# Tuning a minibinder against the hydrogenase maturation factor HypA

How can a small protein grip a site that is part strand edge, part greasy helix flank and part charged surface? HypA from Paraburkholderia, a hydrogenase maturation factor, poses this problem. Exposed backbone needs hydrogen-bond partners, nonpolar side chains need cover, and charged groups need water or an opposite charge nearby.

The target sequence is: MHEMSLAQSIRDLIEGEARRNCYRRIREVELEVGQLANVDTSALRFALDVALRGSVASGSAVTIHEPPGHAWCMRCAGTVEVRRRGEGCPACGSYQLAVTDGDQMRVVGMVVD

The starting binder, 69 residues long, is: QPERVDFSRDDPRSRLLLFEAEGRYRAVAVYVSPNEARVFVYDRDGRLRYVYVFRRINGRWVSVSERRF

Structures and changes in binding are all predicted here, and none has been measured.

The binder lays its first strand along the target's Val108 to Val112 and sets its helix against the target's Leu6, Ile10, Leu13 and Met105. Each round compares one mutation in the binder with the baseline, the best design up to that point.

1. Ala21Thr alters a helix residue that touches the target's Leu6 and Met105 and hydrogen-bonds through its backbone to the target's His2. The mutation is predicted to weaken binding severely, and the baseline stays. The model cannot place the variant reliably, probably because threonine's branched side chain needs more room than this spot offers.

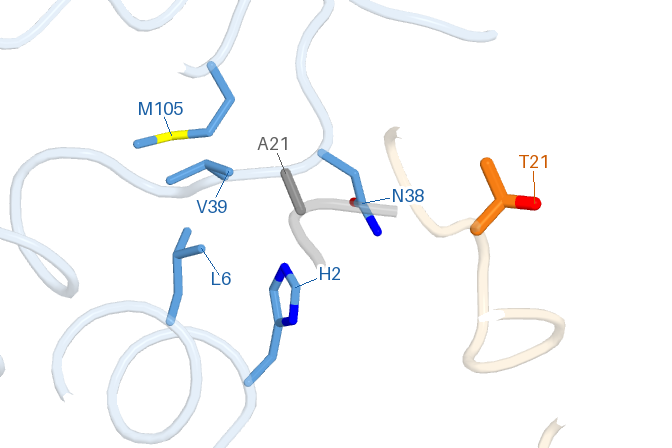
Ala21Thr, laid onto the earlier pose, near the target's His2, Leu6 and Met105, with the old side chain gray, the new one orange and target residues blue. These views use one predicted model apiece and draw its polar contacts as dashes; the text counts only contacts that most of the models share.

2. Ala29Val enlarges a residue in the second strand that has no lasting contact with HypA. The variant is expected to be a stronger binder and becomes the baseline. Valine makes no steady contact either, so the interface offers no explanation. Its preference for strands may help steady the binder's fold.

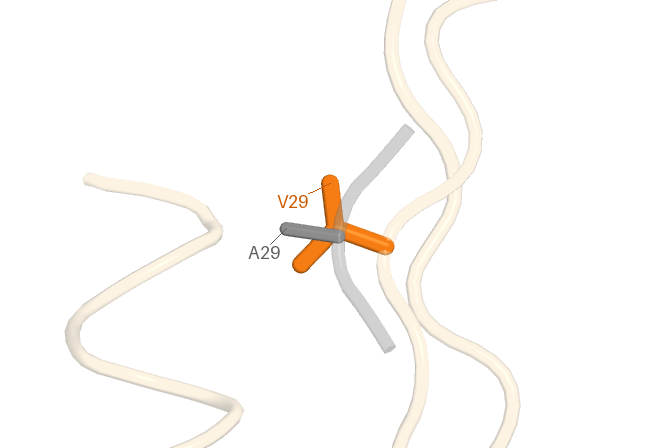
Ala29Val, with no target residue near enough to draw.

3. Ser8His changes a loop residue that makes no regular contact with the target. It ranks higher and is carried forward. Histidine only grazes the target's Arg106, while the binder's Leu16 now rests against the target's Leu13. The benefit may be indirect, through a small adjustment of the loop and helix.

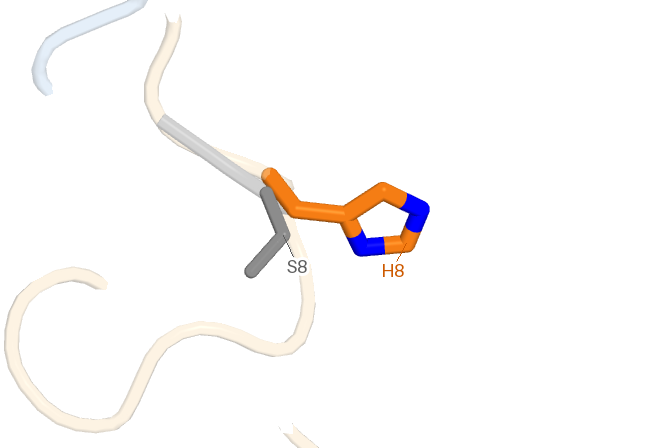
Ser8His, with no target residue within drawing range.

4. Ser14Asn replaces a helix serine that just brushes the target's Met105 and Arg106. This is predicted to boost binding, and it joins the baseline. Asparagine lies against the target's Arg106 and hydrogen-bonds to the backbone of its Val107, suggesting that the longer amide reaches a partner serine cannot.

Other contacts shift too. The binder's Arg26 gains a hydrogen bond to the target's Ser5, and the binder's Phe7 meets the target's Leu13 but loses a backbone bond to its Arg106. The binder's Leu16 and Tyr31 let go of the target's Leu13 and Arg20, respectively.

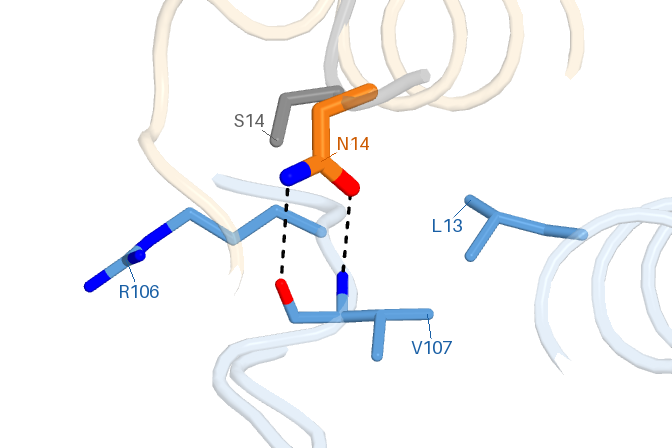
Ser14Asn beside the target's Leu13, Arg106 and Val107.

5. Gly23Val adds a side chain to a loop position in light contact with the target's His2. By the model, the variant is far less likely to bind, and it is dropped. No dependable complex emerges. Glycine can adopt backbone angles that valine resists, and this loop may need them.

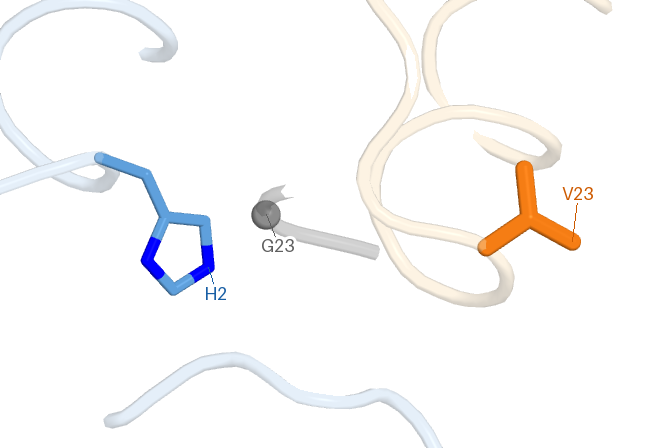
Gly23Val, overlaid on the earlier pose, near the target's His2.

6. Leu17Ala shortens a helix side chain nestled among the target's Ser9, Ile10, Leu13, Met105 and Arg106. Predicted binding diminishes sharply, so leucine stays. The variant's placement is uncertain, but a lone methyl group presumably leaves this largely nonpolar hollow unfilled.

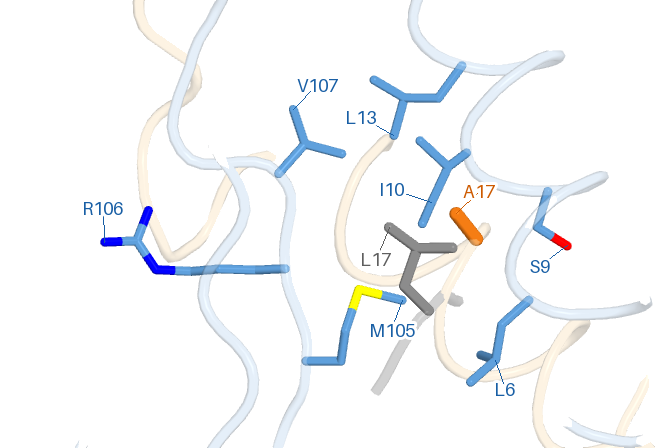
Leu17Ala among target residues including Ile10, Leu13 and Met105.

7. Val30Arg puts a charge on the second strand, where valine has no steady target partner. The ranking is essentially unchanged, and the baseline stands. Arginine finds no partner either, which probably explains why so large a chemical change matters so little.

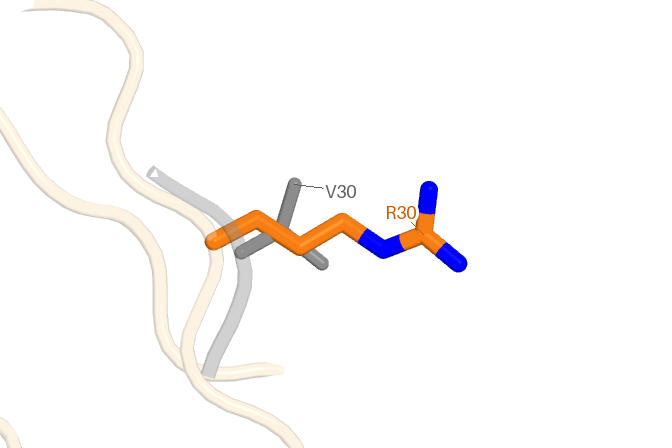
Val30Arg, with no target residue close enough to show.

8. Tyr52Phe removes a hydroxyl from a fourth-strand residue that does not consistently touch HypA. Predicted binding stays about level, and the mutation is not kept. Phenylalanine also remains off the interface. The binder's Leu17 loses the target's Arg106, and its Arg26 loses the target's Ser5, so those contacts may count for little.

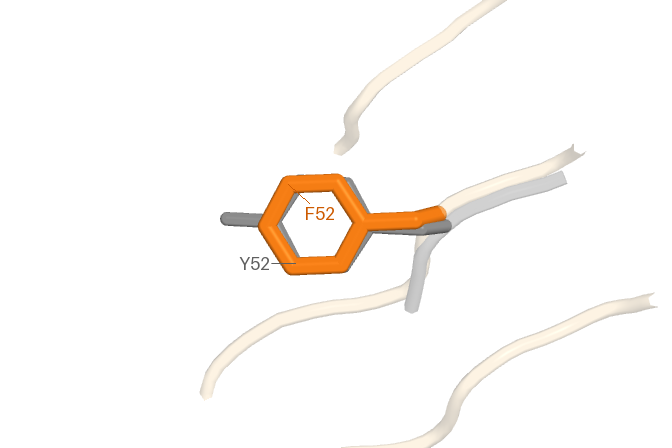
Tyr52Phe, with no target residue in drawing distance.

9. Arg4Phe replaces a first-strand arginine that forms a salt bridge with the target's Glu30 and lies against its Gly109. The variant is expected to be a weaker binder and is set aside. The ring covers the target's Val108, Gly109 and Met110, but this packing apparently cannot repay the lost charge pair.

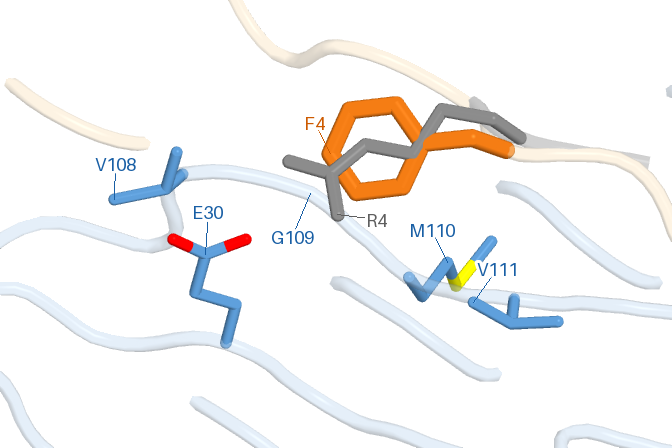
Arg4Phe near the target's Glu30, Val108, Gly109 and Met110.

10. Ala21Val alters the helix alanine that, in this baseline, touches the target's Met105 and bonds through its backbone to the target's His2. It ranks far lower and is discarded, with no trustworthy arrangement of the complex. Valine resembles threonine in shape but lacks the hydroxyl, so their shared result points to bulk or branching more than polarity.

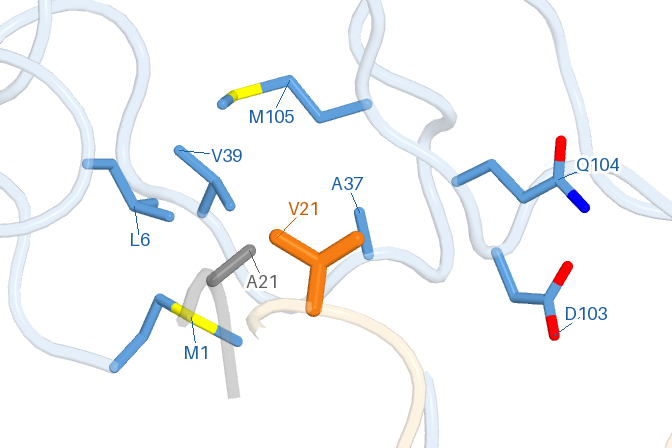
Ala21Val among target residues including Leu6, Val39 and Met105.

11. Leu17Met offers a flexible, unbranched chain in place of the leucine held by the target's Ser9, Ile10, Leu13, Met105 and Arg106. The mutation is predicted to weaken binding greatly, and the baseline holds. Methionine reaches the target's Leu6 but gives up its Leu13 and Arg106. The binder's Leu18 picks up the target's Gln104, and the binder's Arg26 loses its hydrogen bond. Together with the alanine result, this suggests that the hollow selects for leucine's shape as well as its greasiness.

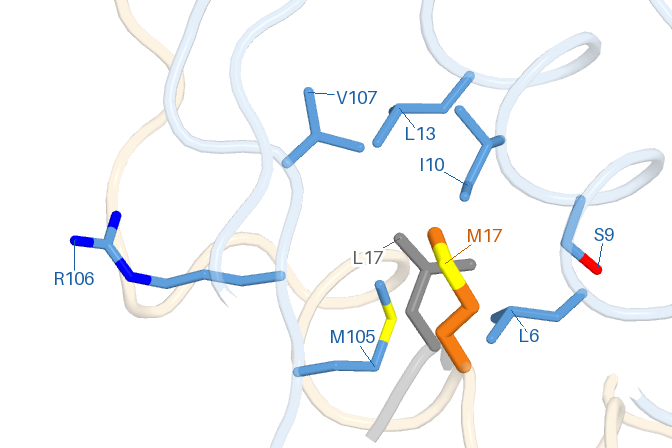
Leu17Met with the target's Leu6, Ile10, Leu13 and Met105.

12. Glu20Gln neutralizes a helix residue that hydrogen-bonds to the target's Ser9. The model rates this variant much less likely to bind, so glutamate is retained. Glutamine keeps the bond, while the binder's Leu17 gains the target's Leu6 and its Arg26 loses the target's Ser5. These shifts hardly explain so large a drop. The charge itself may matter, perhaps by making glutamate a better hydrogen-bond acceptor.

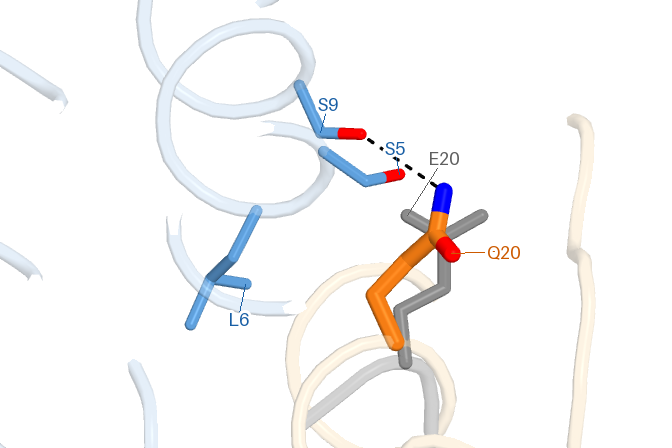
Glu20Gln beside the target's Ser5, Leu6 and Ser9.

13. Ala21Met puts a long side chain where alanine meets the target's His2 and Met105. The variant is expected to be a much weaker binder and goes no further. Methionine reaches the target's Ala37, Val39, Gln104 and Met105, and the binder's Leu18 gains the target's Gln104. However, the backbone bond to the target's His2 disappears, as does the one from the binder's Glu22 to the target's Asn38. All three larger residues tried here fare badly, suggesting that extra bulk keeps the helix end from seating closely.

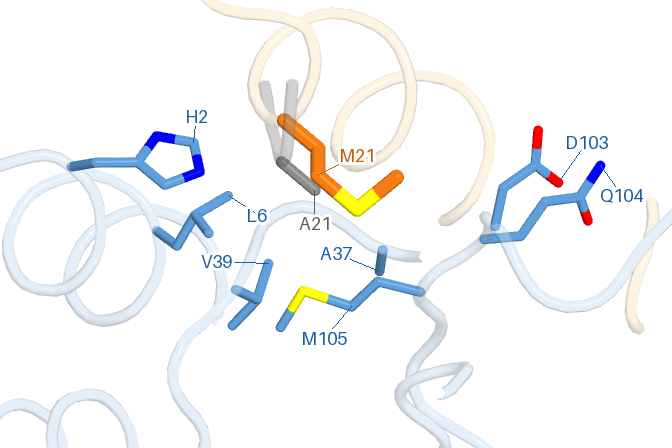
Ala21Met among target residues including His2, Ala37, Val39 and Met105.

14. Leu18Ile moves the branch point of a helix side chain that only skims the target's Asp103 and Met105. It ranks much lower and is not adopted. The model settles on no convincing complex, a result that leucine's faint contacts do not explain. Branching beside the backbone may strain the helix or its packing within the binder.

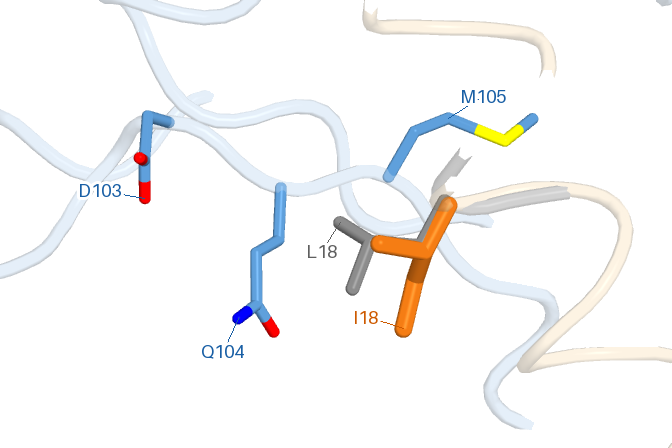
Leu18Ile near the target's Asp103, Gln104 and Met105.

15. Arg4Ala trims away the side chain that pairs with the target's Glu30 and rests on its Gly109. This is predicted to diminish binding drastically, and arginine stays. How the variant docks is unclear. Phenylalanine cost less, plausibly because it still supplies packing, whereas alanine surrenders both bulk and charge.

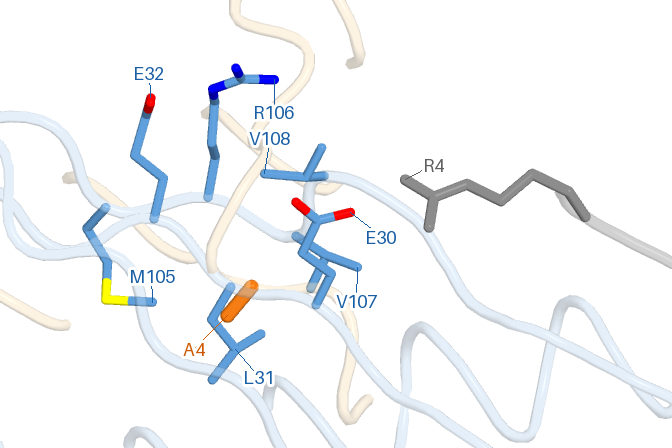
Arg4Ala, superposed on the earlier pose, near the target's Glu30, Glu32 and Val108.

16. Arg9Trp replaces a loop arginine that forms a salt bridge with the target's Glu32 while lying against the like-charged Arg106 of the target. The variant is far less likely to bind, by the model, and is rejected. Tryptophan keeps the contact with Arg106, but the salt bridge goes, along with the backbone bond between the binder's Glu22 and the target's Asn38. The charge pair seems to be worth more than any relief from repulsion.

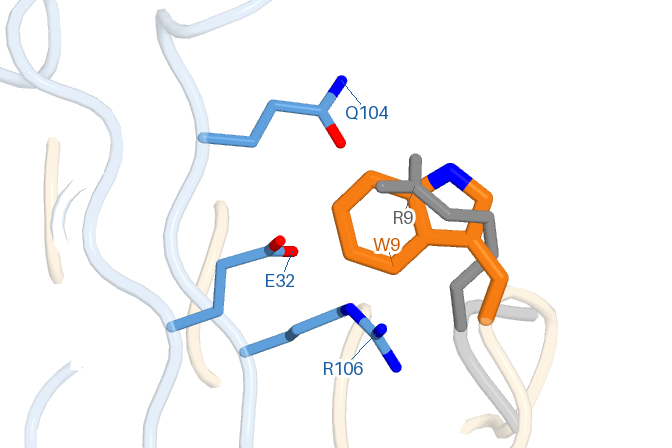
Arg9Trp beside the target's Glu32, Gln104 and Arg106.

The best design is the baseline from round 4, carrying Ser8His+Ser14Asn+Ala29Val. It ranks far higher than the starting binder, and its interface is modelled with confidence.

Its sequence is: QPERVDFHRDDPRNRLLLFEAEGRYRAVVVYVSPNEARVFVYDRDGRLRYVYVFRRINGRWVSVSERRF

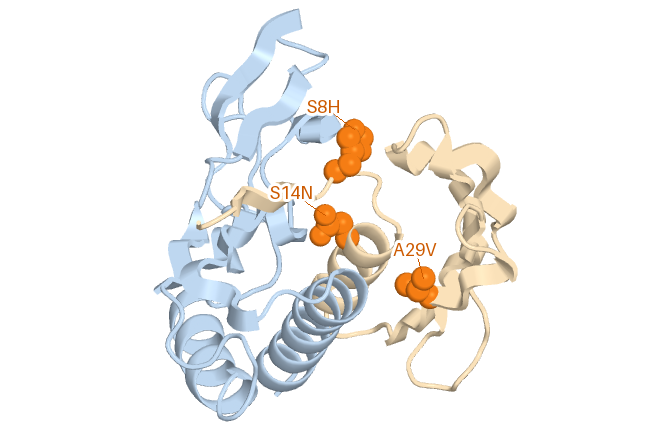
The final complex, with the target pale blue, the binder pale orange and the side chains that differ from the start as orange spheres.

For this site, the predictions favor a paired strand flanked by complementary charges. The binder's Glu3, Val5 and Phe7 make backbone bonds to the target's Val112, Met110 and Val108, with Val5 and Phe7 adding nonpolar cover, though none of the three was varied. Arginines at binder positions 4 and 9 suit the target's Glu30 and Glu32, and nonpolar substitutes are disfavored.

Along the binder's helix, the model prefers asparagine at 14 to reach the target's backbone, leucine at 17 to fill the hollow by the target's Ile10, Leu13 and Met105, glutamate at 20 facing the target's Ser9, and a small alanine at 21. Histidine at 8 and valine at 29 are also favored, probably indirectly. The changes to avoid are added bulk at 21, a shorter or unbranched chain at 17, a neutral amide at 20, isoleucine at 18 and valine in place of glycine at 23.